Nanobody design against a bacterial response regulator

The target is a bacterial response regulator, possibly a single domain of it: MINPKLKDARIMVIDDQEANVAVLESLLEREGYSRILGVVDSRQALRLFAEFQPDLILLDLLMPHLDGFGVMEQLQRVIPPEIYLPILVLTADITSEARKRALSSGAKDFLTKPIDERVAEFKG

The starting nanobody, numbered sequentially along its chain, is: QVQLQESGGGLVQAGGSLRLSCAASGNTSGIYRMGWYRQAPGKEREFVAGITGDYTDYADSVKGRFTISRDNAKNTVYLQMNSLKPEDTAVYYCAARVTNEGDRYWGQGTQVTVSS

Predicted starting complex, target first:
């Protein structure tokens, strides 16, 4: 059952592969989410975060130039500590070390690729 | 700015077919995904189909009956609607996503009415 007010949430998807962004946008659109920003160049993530003001971030870890841990570090410096902003990490790296590091860096949860409808069930 | 213009709507009997077109104009260089949504009276606008590059996707209710495609040369997307049912009756809207913009651009919509 889709709650229309939850579907107004602003969702930012950060993944260097256009195909992964397309799949996530499709899944979210099919579930009724309307405000989705895909970011394929992680170096633009901080600026686009400020402009878009997301309520939820879906973040890949393995990206060139600035990886997902780098993105989380940049965001930690600008998100006020009183603001709840879940970051859901999505990655092919299933090692327990990657999971532990992501969660200690502020990720709300850790999901592995391939992406499925569980992403759309996360309500933040 | 991006402008979207739908065409091809109309009245059709159940089981029939229609083809919708959406032409994009204006500053179209950043468009990377286009799609179709629909809104029946008294209901919320719902996703129908989308296309990003060669990747296509569909709402479950239209899979196997509707096909989205694009003309790479014209910034135009199409929705081929086959085996139409009365529940497909709605205003159909074209939408476009532009690189680094979070909100979509919308057309004004075209009415599709499927009679039983």
């Amino acid at each position: 059952m889709i709650n229309p007010k939850l579907k107004d949430a602003r969702i930012m998807v950060i993944d260097d592969q256009e195909a992964n962004v397309a799949v996530l946008e499709s899944l979210l659109e099919r579930e009724g989410y309307s405000r989705i920003l895909g970011v394929v160049d992680s170096r633009q993530a901080l600026r686009l975060f400020a402009e878009f003001q997301p309520d939820l971030i879906l973040l890949d870890l393995l990206m060139p130039h600035l990886d997902g841990f780098g993105v989380m570090e940049q965001l930690q410096r600008v998100i006020p500590p009183e603001i709840y902003l879940p970051i859901l990490v999505l990655t092919a790296d299933i090692t327990s070390e990657a999971r532990k590091r992501a969660l200690s860096s502020g990720a709300k949860d850790f999901l592995t690729k391939p992406i499925d409808e569980r992403v759309a069930e996360f309500k933040g | 700015q991006v402008q979207l213009q739908e065409s091809g709507g109309g009245l059709v009997q159940a089981g029939g077919s229609l083809r919708l077109s959406c032409a994009a104009s204006g500053n179209t260089s950043g468009i990377y995904r286009m799609g179709w949504y629909r809104q029946a009276p008294g209901k919320e606008r719902e996703f129908v189909a989308g296309i990003t590059g060669d990747y296509t996707d569909y709402a479950d209710s239209v899979k196997g009956r509707f096909t989205i495609s694009r003309d790479n040369a014209k910034n135009t997307v199409y929705l081929q609607m086959n085996s139409l049912k009365p529940e497909d009756t709605a205003v159909y809207y074209c939408a476009a996503r532009v690189t680094n913009e979070g909100d979509r651009y919308w057309g004004q919509g075209t009415q599709v009415t499927v009679s039983s």

All structures and outcomes here are computed predictions, and no affinity has been measured.

Variant 1. D57P and Y58H change neighbouring residues in the binder's CDR2. D57 lies against the target's helical S26 and hydrogen bonds to it, while Y58 only grazes the target's R30. The pair is predicted to be strongly deleterious, and the starting design remains the baseline. No reliable binding position emerges. Proline cannot supply aspartate's hydrogen bond and also restricts the backbone, but either swap could be responsible.

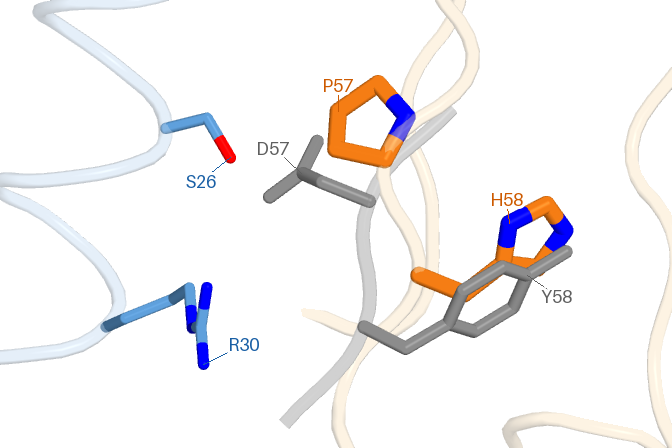
D57P and Y58H near the target's S26 and R30, with old side chains in gray, new ones in orange and target residues in blue. Only one of the repeated predictions is pictured each time, with dashes for its possible hydrogen bonds; the text goes by what most predictions agree on, which may be fewer bonds.

Variant 2. E101D shortens an acidic side chain in CDR3 that lightly brushes the target's strand residues I36 and L37. Predicted binding is much weaker, so the swap is dropped. The nanobody can no longer be placed with confidence, a result that the faint contacts of E101 do not explain.

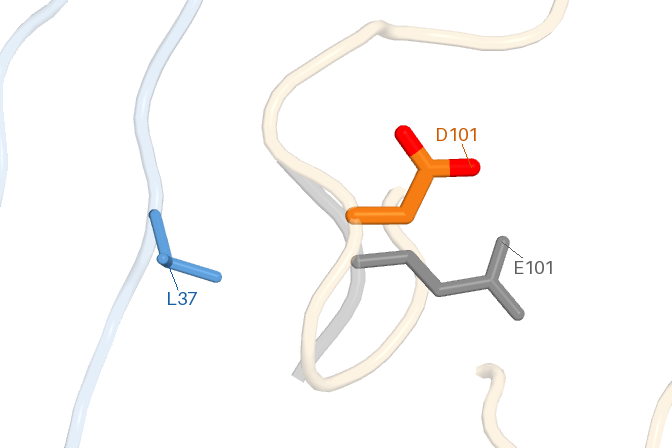
E101D beside the target's L37.

Variant 3. Y58T replaces the CDR2 tyrosine at the fringe of the target's R30 with a small polar residue. This swap is predicted to boost binding, and it enters the baseline. T58 is just as marginal a contact, but the binder's framework K63 is no longer close to R30. Separating these positive charges may help, although the gain has no clear source at position 58 itself.

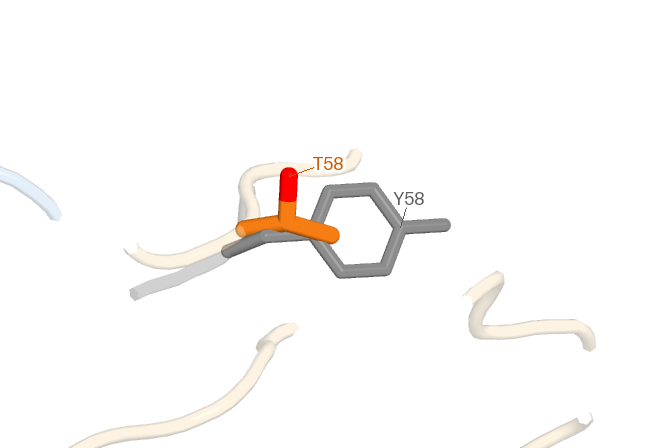
Y58T, with no target residue close enough to be drawn.

Variant 4. G102P puts a rigid ring into CDR3, where glycine sits loosely against the target's S34, R35, I36, L37 and F52. The swap is expected to hurt badly and is not kept. The prediction yields no dependable arrangement of the complex. Glycine takes up little room and allows backbone angles that proline cannot reach, and the loop may need both properties beside this strand.

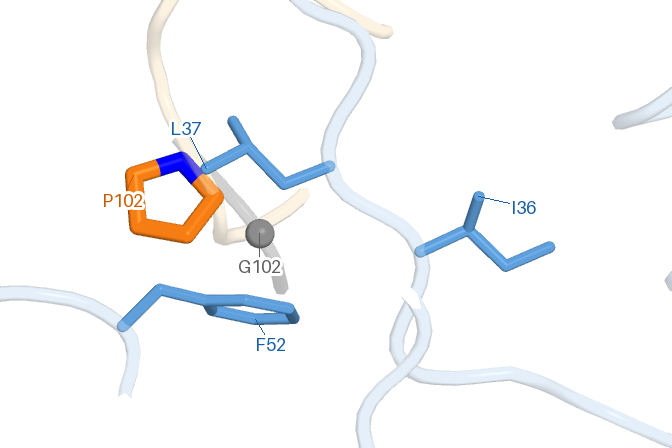
G102P with the target's I36, L37 and F52.

Variant 5. T58E in CDR2 comes together with R104T in CDR3. T58 skims the target's R30, while R104 rests on the target's loop residue S34 and hydrogen bonds to its backbone. Predicted binding is stronger, and both swaps join the baseline. E58 makes a hydrogen bond with R30 that involves the backbone, and T104 preserves the bond to S34. In CDR1, Y32 gains a hydrogen bond to the backbone of the target's G38, and R33 settles against the target's E25. The binder's K63 is near R30 again, so that repulsion is evidently tolerable. An acid plausibly suits the surroundings of R30, but the credit cannot be divided between the swaps.

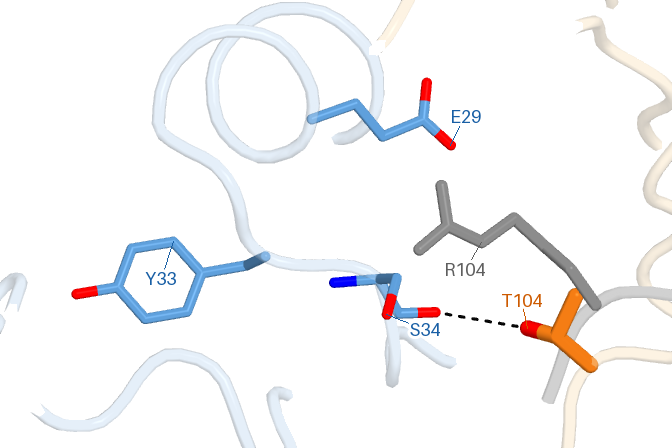
R104T with the target's E29, Y33 and S34.

Variant 6. Y55N and N100M alter CDR2 and CDR3, respectively. Y55 covers A22 and V23 on the target's helix, while N100 hydrogen bonds to the target's R47 and leans on L48. Together they are predicted to diminish binding, and neither is retained. N55 touches A19 and A22 but misses V23, and M100 lies against R47 without the hydrogen bond. The framework's R45 reaches the target's L6, but D60 loses its salt bridge with the target's R30. Poorer cover of the nonpolar helix patch is one possible cause among several.

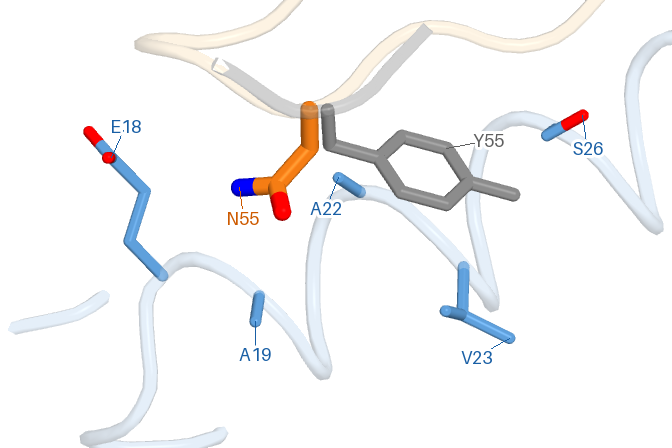
Y55N with the target's E18, A19, A22, V23 and S26.

Variant 7. E101D is tried on the current baseline, where this CDR3 glutamate has only a glancing contact with the target's L37. This time it is predicted to be neutral, and E101 stays. D101 is equally peripheral, and the binder's D103 loses a salt bridge with the target's R10 at no apparent cost. The contrast with variant 2 suggests that a swap's predicted effect can depend on the rest of the sequence.

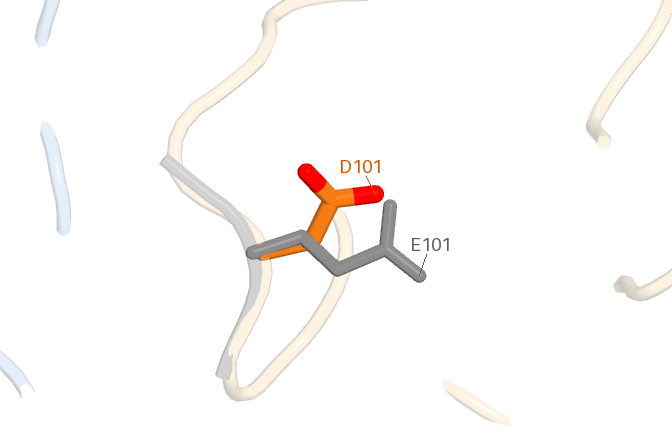
E101D, with no target residue within drawing range.

Variant 8. G102Y adds an aromatic ring to the CDR3 position that lies just within reach of the target's R10 and F52. The swap is expected to hurt, so glycine remains. Y102 does rest against F52, but the salt bridge from the binder's D103 to R10 disappears. Since variant 7 loses that bridge harmlessly, a likelier cause is that the loop accommodates a side chain here poorly.

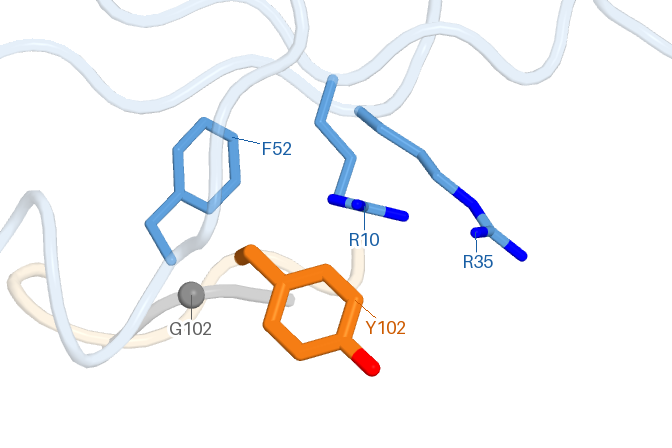
G102Y with the target's R10, R35 and F52.

Variant 9. T52N and D57A both fall in CDR2. T52 contacts the target's E18 and A22, while D57 rests on and hydrogen bonds to S26 and forms a salt bridge with R30. The combination is predicted to diminish binding sharply and is discarded. N52 keeps only A22, and A57 hardly reaches S26 or R30. The salt bridges from the binder's D60 and D103 also go, as does the bond from T104 to the target's S34. Removing the carboxylate at 57 is a plausible cause, though T52N may contribute.

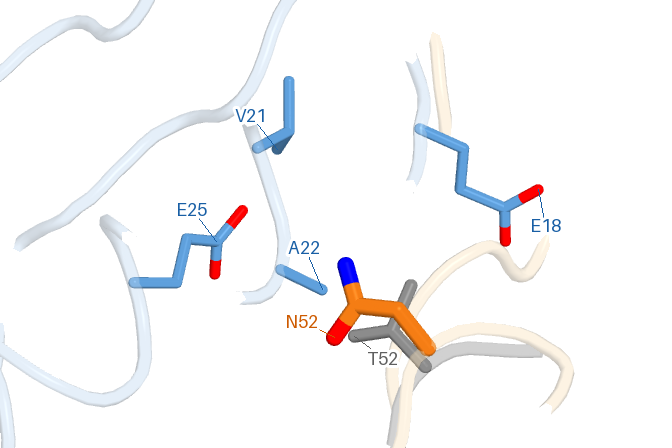
T52N with the target's E18, V21, A22 and E25.

Variant 10. Y55K exchanges the CDR2 ring covering the target's A22 and V23 for a flexible, positive side chain. Predicted binding is far weaker, and the baseline keeps Y55. No well-defined complex is found. These small nonpolar target residues probably favor a broad ring, and they offer lysine no countercharge.

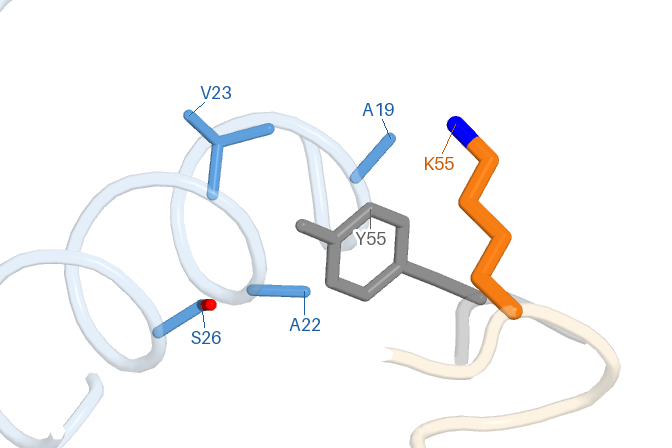
Y55K with the target's A19, A22, V23 and S26.

Variant 11. R33K in CDR1 is paired with G102N in CDR3. The binder's R33 lies along the target's E25 and forms salt bridges with E25 and E29, while G102 grazes R10 and F52. The variant is predicted to be highly deleterious and is set aside. Its placement on the target is uncertain. Lysine keeps the charge but lacks arginine's flat, forked hydrogen-bonding group. However, other replacements of G102 are unfavorable on their own, so R33K cannot be singled out.

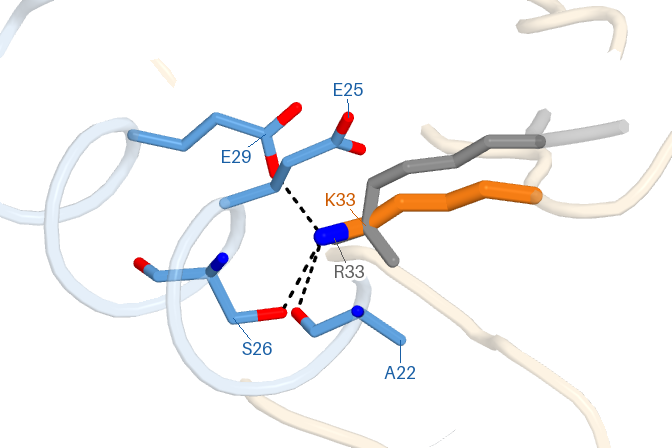
R33K with the target's A22, E25, S26 and E29.

Variant 12. D57E lengthens an acid in CDR2, and E101D shortens one in CDR3. D57 engages the target's S26 through close contact and a hydrogen bond, and R30 through a salt bridge, while E101 merely brushes L37. Predicted binding is weaker, leaving the baseline unchanged. E57 still touches S26 and pairs with R30, but its hydrogen bond to S26 is gone, as is the one between the binder's E58 and R30. D101 stays marginal. Because E101D alone is neutral on this baseline, D57E is the likely cause, suggesting that length matters here as well as charge.

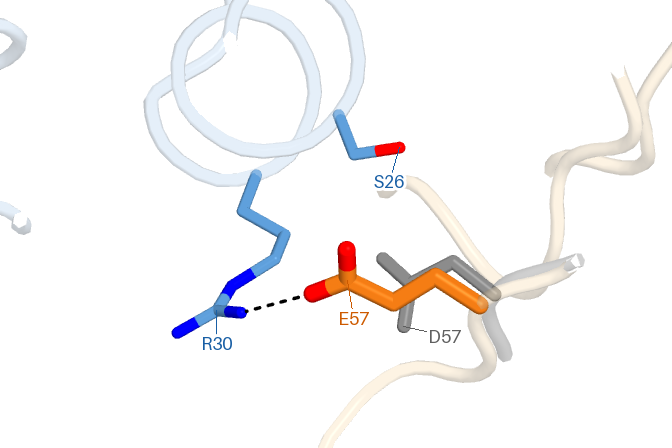
D57E with the target's S26 and R30.

Variant 13. Y55D replaces the CDR2 tyrosine over the target's A22 and V23, and G102S replaces the CDR3 glycine near R10 and F52. The pair is expected to hurt severely and is not carried forward. The nanobody shifts, with D55 making no lasting contact and S102 lying against L37 and F52. The binder's D57 gives up its salt bridge with R30 and ends up near the target's like-charged E29. N100 gains a backbone hydrogen bond with the target's R47, but T52 leaves E18 and R97 no longer rests on I36. A small acid seems poorly suited to a nonpolar patch, though either swap could drive the shift.

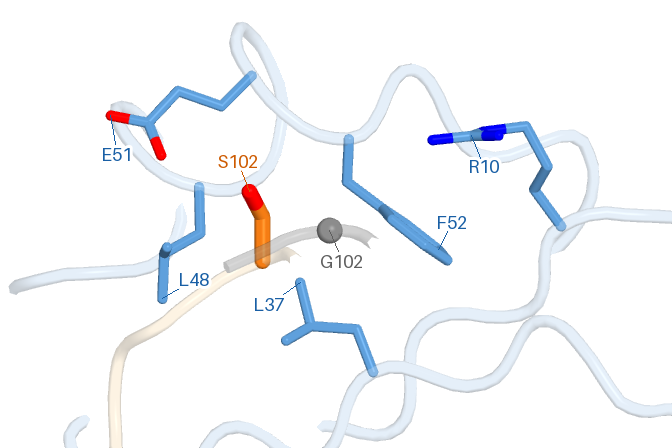
G102S with the target's R10, L37, L48, E51 and F52.

Variant 14. R97E reverses a charge in CDR3. R97 forms salt bridges with the target's E25 and E29, hydrogen bonds to the backbone of S34 and I36, and lies against I36. The swap is predicted to be strongly deleterious, so arginine stays. No trustworthy binding arrangement remains. Glutamate would probably be repelled by the target's acids, and it cannot donate hydrogen bonds to backbone carbonyls.

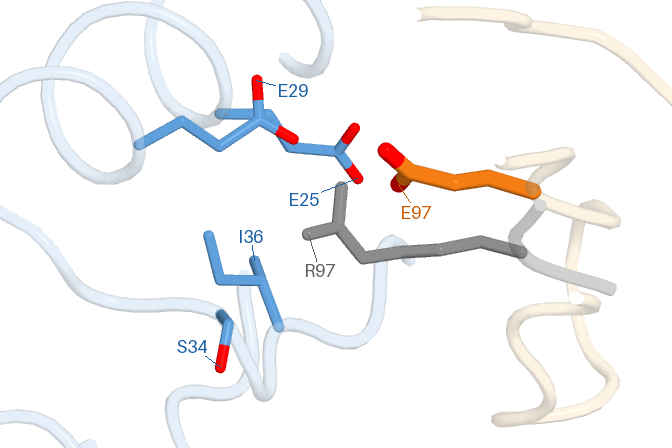
R97E with the target's E25, E29, S34 and I36.

Variant 15. T104L puts a larger, nonpolar side chain in place of the CDR3 threonine that hydrogen bonds to the backbone of the target's S34. It is predicted to be beneficial and becomes part of the baseline. L104 lies against S34 without that bond. The binder's G102 now makes a backbone-to-backbone hydrogen bond with the target's I36, and the framework's W106 meets the target's L6. In exchange, Y32 loses its bond to G38, T52 its contact with E18, and R97 its salt bridge with E25. Leucine may seat CDR3 better along the target's strand, outweighing these losses.

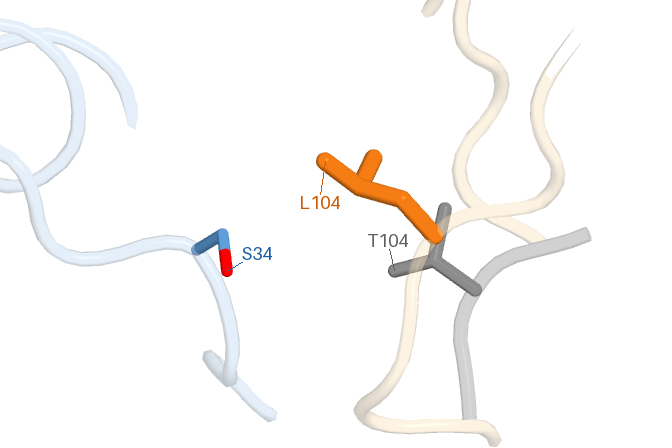
T104L beside the target's S34.

Variant 16. N100G removes the CDR3 side chain that leans on the target's helical L48. Predicted binding is essentially unchanged, and the baseline retains N100. G100 only skims L37 and L48, which suggests that the asparagine's contact contributes little.

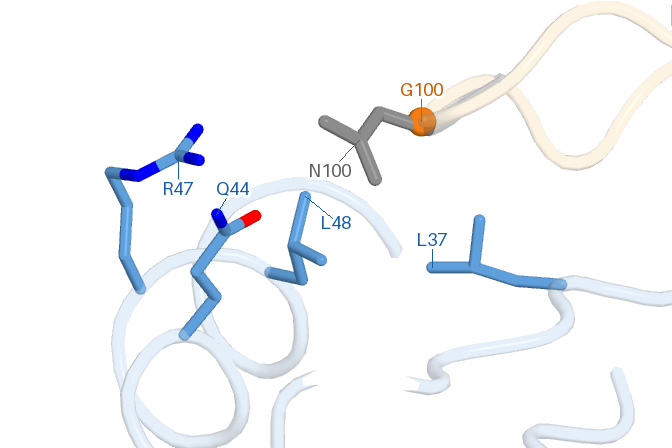
N100G with the target's L37, Q44, R47 and L48.

Variant 17. R33D in CDR1 accompanies T52I in CDR2. The binder's R33 lies across the target's E25 and S26 and forms a salt bridge with E29, while T52 touches A22. These swaps are predicted to diminish binding greatly, and both are dropped. The complex cannot be modelled with confidence. Placing an acid opposite E25 and E29 is the likelier problem, but the effect of T52I is not isolated.

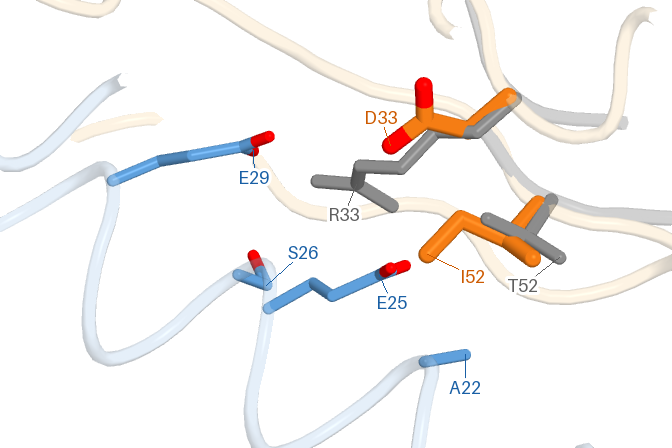
R33D and T52I, overlaid on the baseline's pose, with the target's A22, E25, S26 and E29.

Variant 18. D103Q removes the charge from a CDR3 residue that now forms a salt bridge with the target's strand residue R35. The swap is predicted to be neutral, and D103 stays. Q103 has no persistent contact with the target, so the bridge appears dispensable, perhaps because water competes well for these charges.

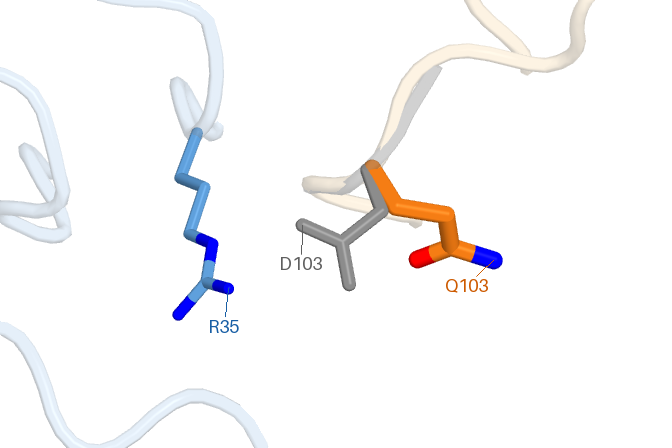
D103Q beside the target's R35.

Variant 19. G102W introduces the largest side chain at the CDR3 glycine whose backbone hydrogen bonds to that of the target's I36. It is expected to hurt and is not adopted. W102 spreads over the target's R10, R35 and F52, but the backbone bond is lost. As with tyrosine, added contact does not compensate, probably because glycine lets the loop lie close to the strand.

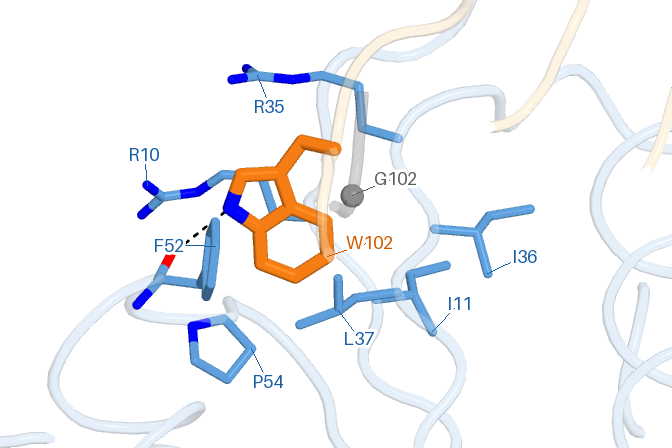
G102W with the target's R10, I11, R35, I36, L37, F52 and P54.

The best design overall is variant 15, which differs from the start by Y58E and R104L. Its predicted binding is much stronger than the starting design's, and its interface is modelled with confidence.

Its sequence is: QVQLQESGGGLVQAGGSLRLSCAASGNTSGIYRMGWYRQAPGKEREFVAGITGDYTDEADSVKGRFTISRDNAKNTVYLQMNSLKPEDTAVYYCAARVTNEGDLYWGQGTQVTVSS

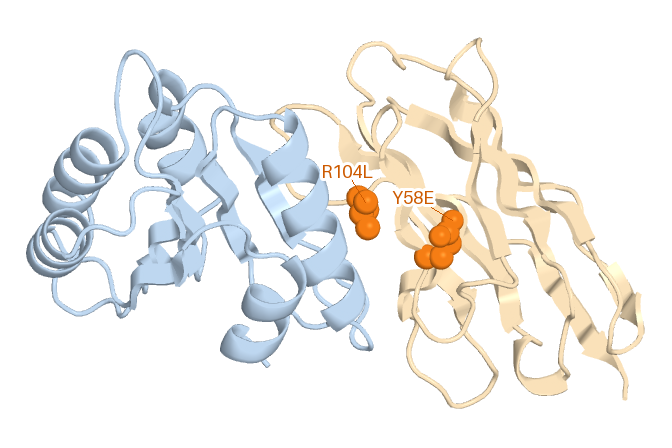
The final complex, with the target in pale blue, the binder in pale orange and the side chains that differ from the start as orange spheres.

The predictions favor a binder that matches the mixed chemistry of the target's helix from A22 to R30. Opposite the acidic E25 and E29, they favor arginines at binder positions 33 and 97, with Y32 hydrogen bonding to E25 and R97 also gripping the backbone of S34 and I36. The evidence is most direct for R97, since R33 is only changed alongside other swaps. The nonpolar A22 and V23 are best covered by the ring of Y55, with T52 alongside and the framework's F47 lying over E29 and R30 farther on. The target's S26 and R30 favor a short acid at 57, with E58 and D60 also engaging R30.

Along the target's strand and the loop before it, the predictions favor a close fit, with glycine at binder position 102 and leucine at 104, while the framework's R45 and W106 meet the target's L6. The side chains at 100 and 103 appear less important, and the tolerance of 101 depends on the surrounding sequence. The predictions argue against acids facing E25 and E29, charged or small polar replacements for Y55, altering the length or charge of D57, and replacing G102, even when a larger side chain adds contact.